Engineer: The target is a protein containing a signal transduction response regulator receiver domain, from Pirellulaceae. The sequence may cover just one domain: MSSKFEVLSAEDDPDIQFAIEIVLTQAGYGVTKVSNGRELLHVAGATRPDMILLDLRMPIVSGQEALAILKEDVATESIPVVVLSASPGDCASMLDQGADFFFSKPFESQALLDAVDACKNKSDFH

The starting design is a 65-residue minibinder: NEEEQEELRLLVKAYFIVKQYDDIILEQIKEGDEDGDEVIEVYEFFRKLLEILKKLIIKARKELQ

Co-folded model of the target and the binder:
């Protein structure tokens, strides 16, 4: 039984989260949505998504704090993380902290799809 | 069908574009650098446009299911 490539999307802006869900589901990906870093950490451990789409600015636990925790935990460290930030200056820092990809807001739907596809292809080849 | 899929794609593209401007305008409101009434009116216009686009996207998605 084949399963969808599952994306866990952590985004507290409901307008952006809506757009992310529509774009990814139309492309055939599964999407699970969370709106803060605490929920992200819980769901990532419980469901083991194929990748995480992570917004840096979230309440409760920030995206930067969540990234560090995800990459320190054996259960989640191997999950590819794509970081979204309104600040392009965050790119080098997030990649150094273990993010697999980074792109800035605002973004086009094709950029989102390209990032997810890159994560899918990377997992296929190690 | 292909026409319905293309319509959905265009609606989503429009939604992203409008959201981009909505975010820029919101930043201007937070900074307080503009005449508050004029900037708020433009923001409310983009909020209405996002709501219309969201409804159209939801409807178009149902028709493809």

What is the site like?

Analyst: The binder's two helices face a target helix bearing I16, F18, A19 and I22. The target's acidic D13 and D15 lie at one end, polar T25 and Q26 at the other, and the stretch from P106 to S109 alongside. All structures here are computed, and every effect on binding is a judgment from a model's view of the interface, not a measurement.

Engineer: The binder's K54 forms a salt bridge with target D15 and rests against F18. What does K54R do?

Analyst: Predicted binding is stronger, and this mutant becomes the working design. R54 keeps the F18 contact but loses the bridge, so the contacts don't explain the gain.

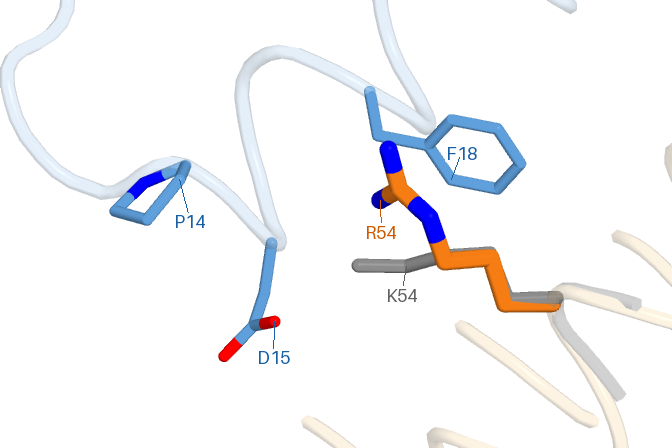
K54R near target P14, D15 and F18, with the old side chain gray, the new one orange and target residues blue. Only one of the repeated predictions is pictured each time, with dashes for its possible hydrogen bonds; some don't hold up in repeat predictions, and the text doesn't count them.

Engineer: Binder K19 bridges to target D13 and D15 and lies against I16. How about K19H?

Analyst: Computed binding goes down, and the model can't place the binder reliably. Histidine is shorter and mostly uncharged, so it probably serves those aspartates poorly.

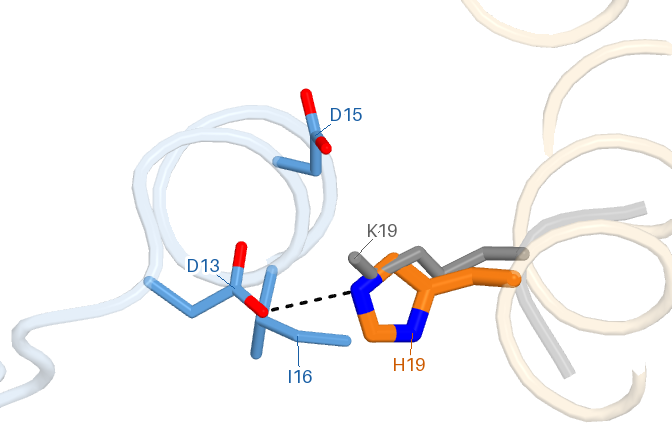
K19H beside target D13, D15 and I16.

Engineer: Suppose K19T replaces that lysine, along with F16L, where the binder's ring meets target A19 and F107.

Analyst: The predicted effect is negative. L16 keeps those contacts and adds S109, but T19 only grazes the lysine's partners. Despite new binder contacts with target I22 and F107, the lost salt bridges may dominate, though the edits aren't separated.

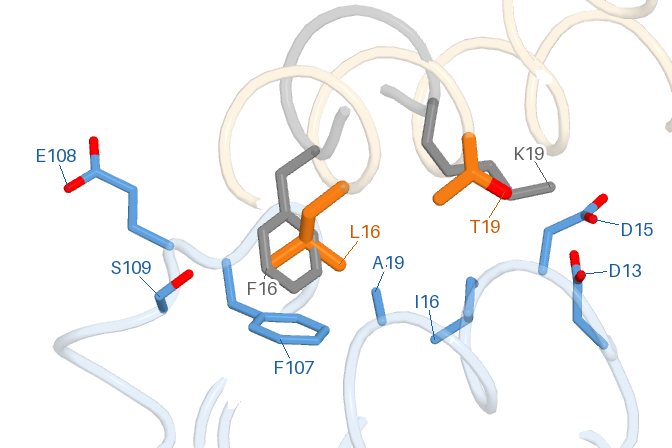
F16L and K19T with target D13, D15, I16, A19 and F107.

Engineer: What about K19R at the same acidic patch, with L8F, where the binder touches target Q26?

Analyst: Predicted affinity decreases sharply, with no dependable pose. Arginine keeps the charge, so either its shape fits poorly or the bulkier F8 interferes, or both.

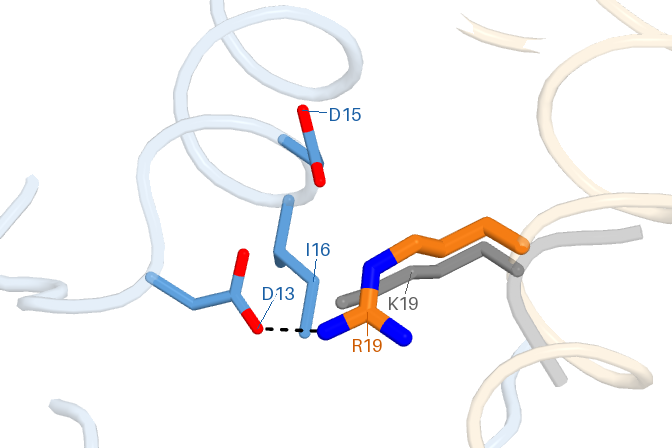
K19R beside target D13, D15 and I16.

Engineer: Binder Y15 lies across target D15, F18 and A19, and hydrogen-bonds to the D15 backbone. What if Y15D accompanies F16I, at the ring touching target A19 and F107?

Analyst: That mutant is far less likely to bind, by the model, and its placement is uncertain. Two rings go and a negative charge arrives near target D15, any of which could hurt.

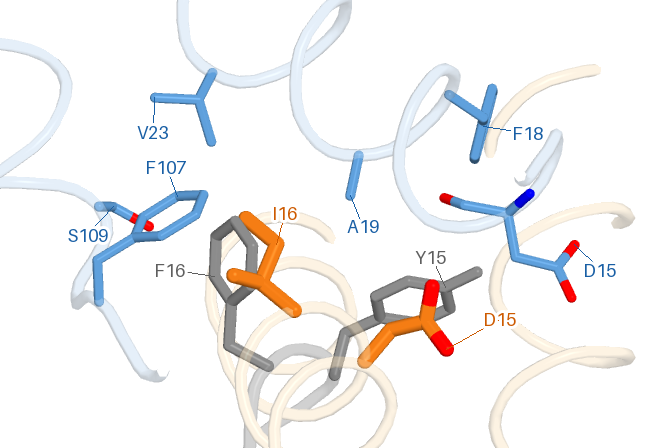
Y15D and F16I with target D15, F18, A19 and F107.

Engineer: And K19M alone, at the lysine bridging target D13 and D15?

Analyst: Computed binding goes down steeply, and no reliable pose emerges. Methionine has similar length without the charge. Taken with the other replacements, that suggests the patch wants both lysine's charge and its slender shape.

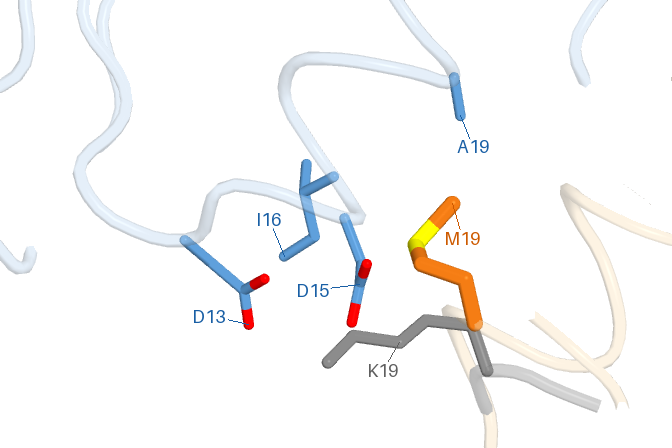
K19M near target D13, D15, I16 and A19.

Engineer: Y15W changes the binder's ring over target F18 and A19, while R47Q changes an arginine bridging to target D15. What follows?

Analyst: Predicted binding is much weaker, and the model doesn't settle on an arrangement. Tryptophan may be too large, and glutamine can't form a salt bridge, but their shares are unknown.

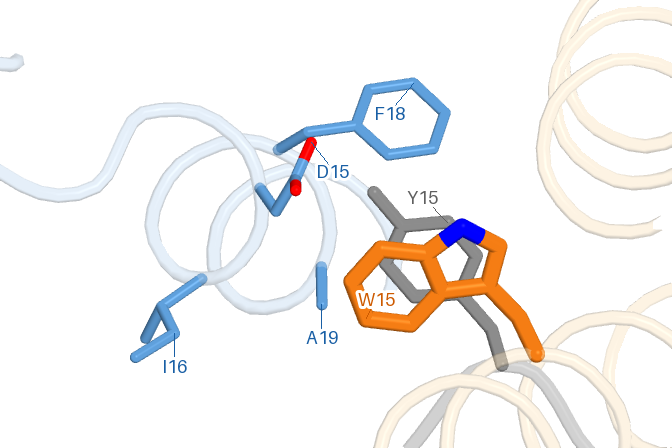
Y15W near target D15, I16, F18 and A19.

Engineer: Binder L50 brushes target D15, and R61 contacts I22 and hydrogen-bonds to T25. How do L50I and R61M fare?

Analyst: Predicted affinity decreases. I50 remains marginal, while M61 keeps I22 but loses T25. Less contact with that end of the target helix could be responsible, as could isoleucine's lower helix preference.

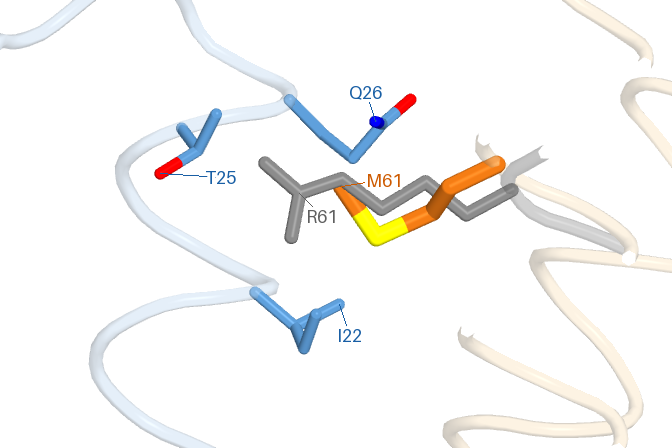
R61M with target I22, T25 and Q26.

Engineer: Consider Y15E with L50R. The binder's tyrosine covers target D15, F18 and A19, and the leucine skims D15.

Analyst: The predicted effect is strongly negative, with no trustworthy pose. As with Y15D, an acid replaces a ring beside a target acid. That is a plausible cause, though R50 may contribute.

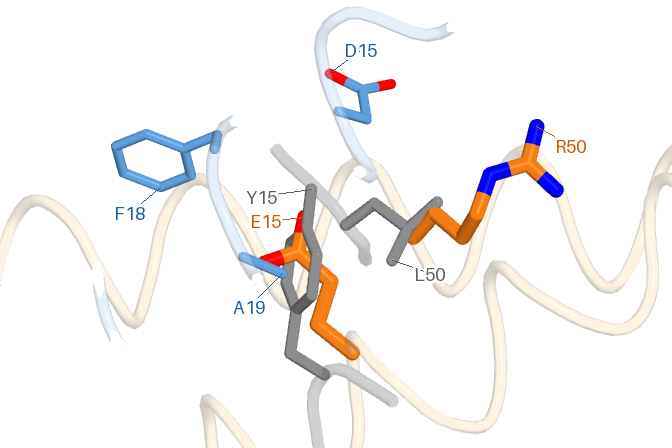
Y15E and L50R near target D15, F18 and A19.

Engineer: Binder K30 has no lasting target contact, and I57 sits against target F18 and I22. What of K30M with I57V?

Analyst: By the model, it is less likely to bind, and its position is unresolved. The shorter valine may leave a gap in the hydrophobic packing, but K30M could also matter.

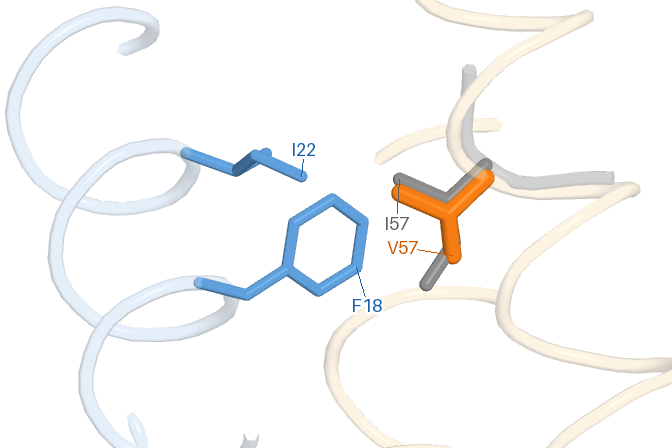
I57V beside target F18 and I22.

Engineer: Y15F removes the binder's hydroxyl near the backbone of target D15, and Q20H changes a residue touching target P106. What happens?

Analyst: Computed binding goes up, and both edits join the working design. F15 loses the hydrogen bond but still covers target D15, F18 and A19, so the ring seems to be what counts. H20 keeps P106, and binder R54 bridges to target D15 in this structure. Neither edit can be credited alone.

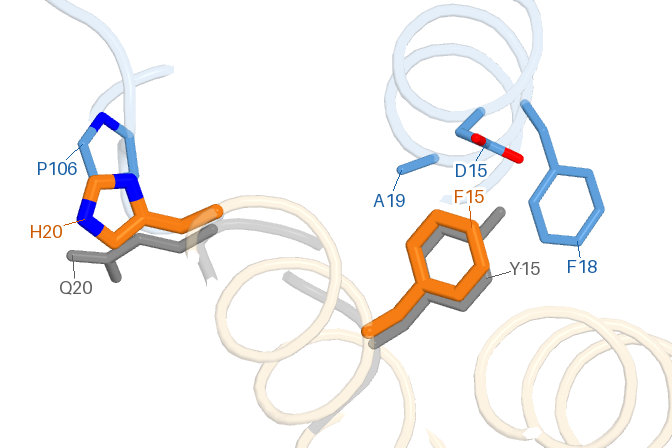
Y15F and Q20H with target D15, F18, A19 and P106.

Engineer: Binder Q5 makes no consistent contact with the target. Does Q5L matter?

Analyst: Predicted binding is about the same, so the edit isn't kept. L5 reaches target Q26, but this contact at the rim apparently adds little.

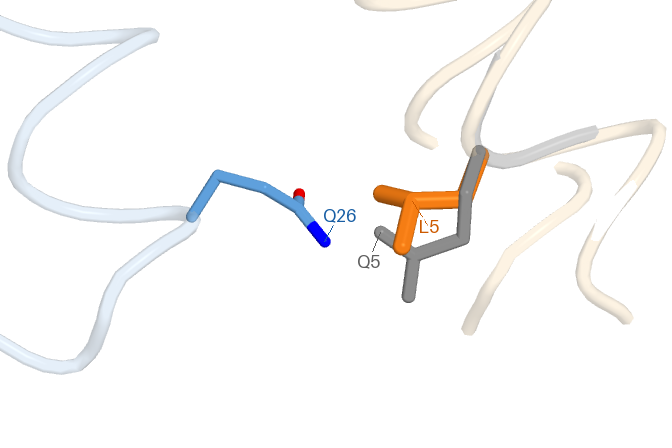
Q5L near target Q26.

Engineer: What about K13D, at a binder residue with no stable target contact, plus R61F, at the arginine touching target I22 and T25?

Analyst: Predicted affinity increases, and the working design takes both. Binder D13 meets target E108 and hydrogen-bonds to S109, including its backbone. An aspartate suits such hydrogen-bond donors at the start of a helix. F61 gives up the T25 hydrogen bond but spreads over I22, T25 and Q26, perhaps covering more than methionine could. Binder L8, V12 and L64 also gain contacts with target I22, V23 and Q26, respectively. Either edit could drive the gain.

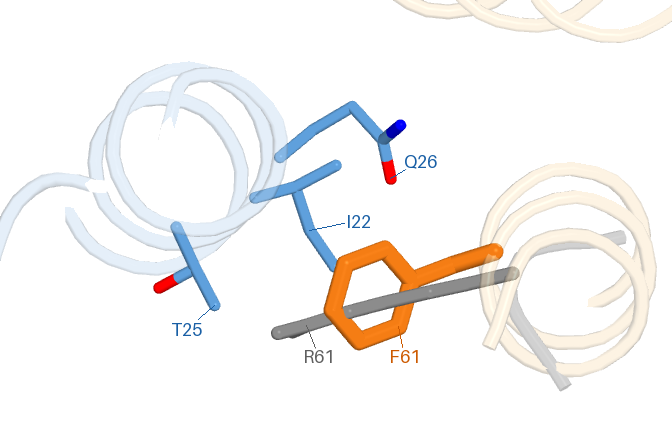
R61F against target I22, T25 and Q26.

Engineer: The binder's F46 doesn't steadily touch the target. And F46L?

Analyst: Computed binding is essentially unchanged. L46 also stays clear of the target, which probably explains it, and F46 remains.

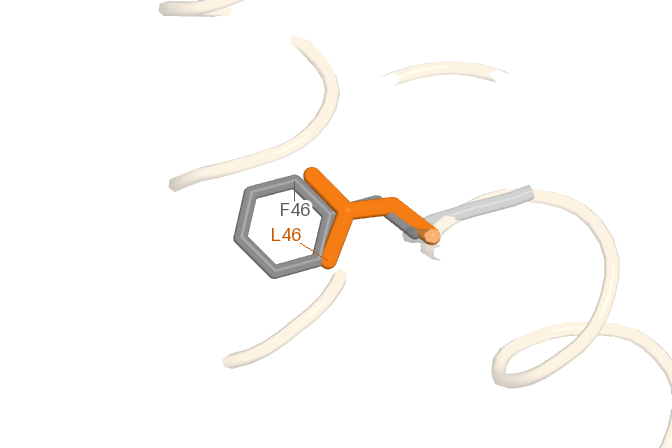
F46L, with no target residue close enough to draw.

Engineer: E2R reverses the charge of a binder residue lacking regular target contact. What is the effect?

Analyst: The predicted effect is neutral, and the edit is left out. R2 finds no partner either, so its charge seems unimportant.

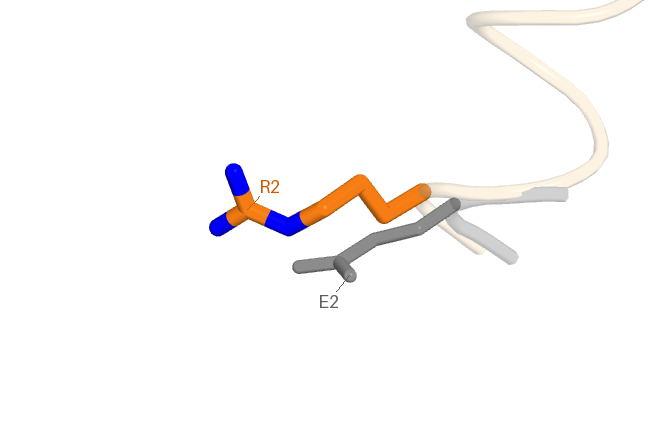
E2R, with no target residue near enough to show.

Engineer: Binder R9 just grazes target S109, and I17 has no persistent contact. How about R9A with I17Q?

Analyst: Predicted affinity holds about level, and neither is adopted. A9 and Q17 only brush target S109 and P106, respectively, and binder D13 sits near the like charge of target E108. Both edited positions look peripheral.

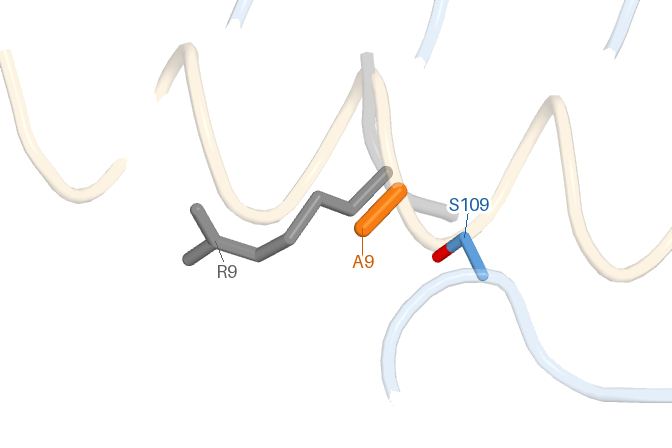
R9A near target S109.

Engineer: Binder H20 rests on target P106, and L50 lightly touches D15. What do H20Y and L50A do?

Analyst: Predicted binding is far weaker. Y20 reaches target K105 as well as P106, while A50 loses its slight contact. Binder F16 gains target I20, and binder D23 bridges to target R57, but binder R47 loses its bridge to target D15. The binder may have shifted, pushed by the larger ring or loosened by the small alanine.

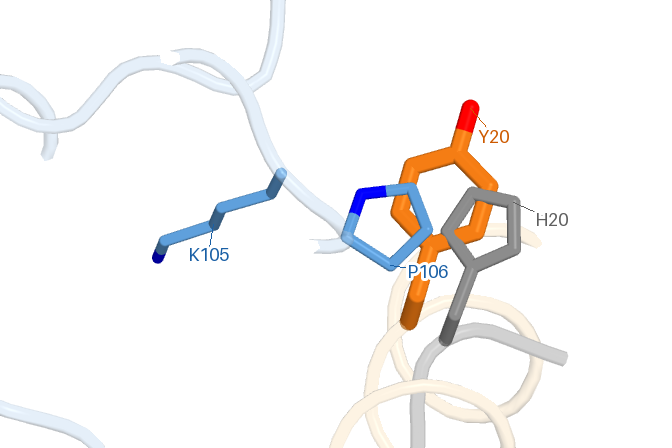
H20Y beside target K105 and P106.

Engineer: Binder F16 now nestles among target I16, A19, F107 and S109. What about F16Y?

Analyst: Computed binding goes down. Y16 keeps I16 and F107 and gains P106, but loses A19 and S109, which binder V12 and R9 pick up. The hydroxyl probably displaces the ring from a mostly nonpolar pocket.

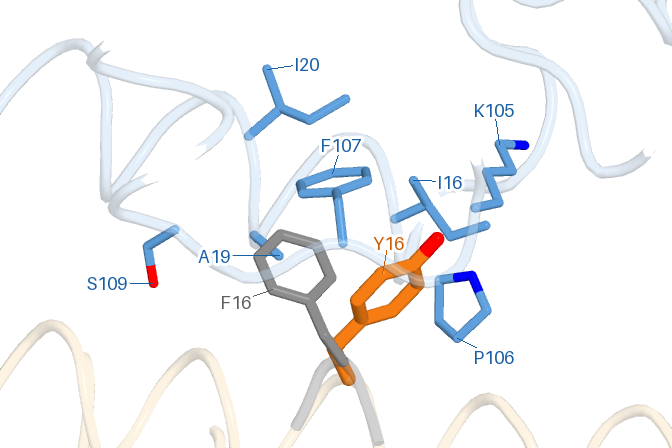
F16Y among target I16, A19, P106, F107 and S109.

Engineer: Binder Q5 skims target Q26, and L64 leans against it. How do Q5A and L64K compare?

Analyst: The model finds this mutant less likely to bind. Both new residues keep similar contact with Q26, so the contacts offer no clear reason.

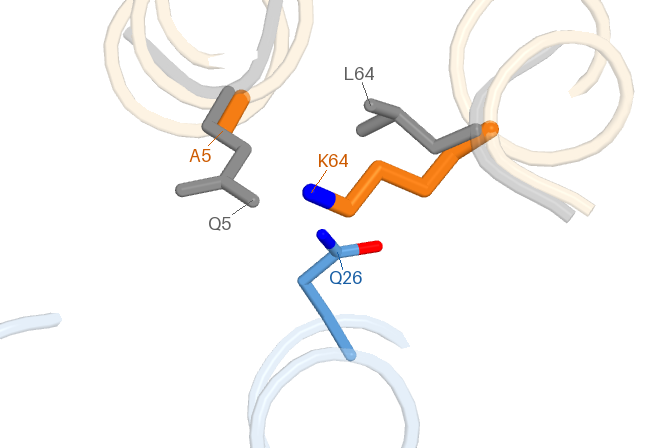
Q5A and L64K near target Q26.

Engineer: Which design comes out best overall?

Analyst: The one carrying K54R, Y15F, Q20H, K13D and R61F. Its predicted binding is far stronger than the start's, and its modelled interface is confident. Its sequence is: NEEEQEELRLLVDAFFIVKHYDDIILEQIKEGDEDGDEVIEVYEFFRKLLEILRKLIIKAFKELQ

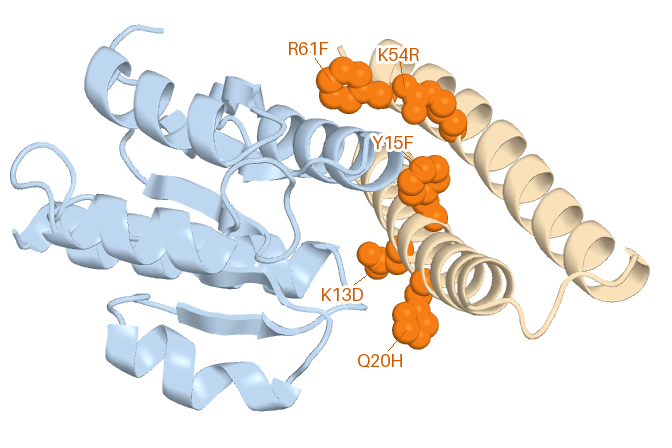
The final complex, with the target pale blue, the binder pale orange and side chains that differ from the start as orange spheres.

Engineer: So what does this target want from a binder?

Analyst: The predictions favor a hydrophobic face with positive charge beside the target's D13 and D15. Binder K19 pairs with both, and every mutant replacing it has weaker predicted binding. Binder R47 adds a bridge to target D15, while arginine is favored at 54, against F18.

On the hydrophobic face, they favor phenylalanine at binder 15, over target F18 and A19, and at 16, between target I16, A19 and F107. Binder I57 and I58 cover target F18, and L8, F61 and L64 cover the region from target I22 to Q26. At the edge, binder D13 hydrogen-bonds to target S109 and H20 meets P106, though each arrives with a second edit.

The predictions argue against replacing binder K19 or adding a hydroxyl at 16. With less certainty, because the edits are paired, they disfavor acids or tryptophan at 15, tyrosine at 20, valine at 57 and lysine at 64. The edits tried at binder 2, 9, 17 and 46 make little predicted difference.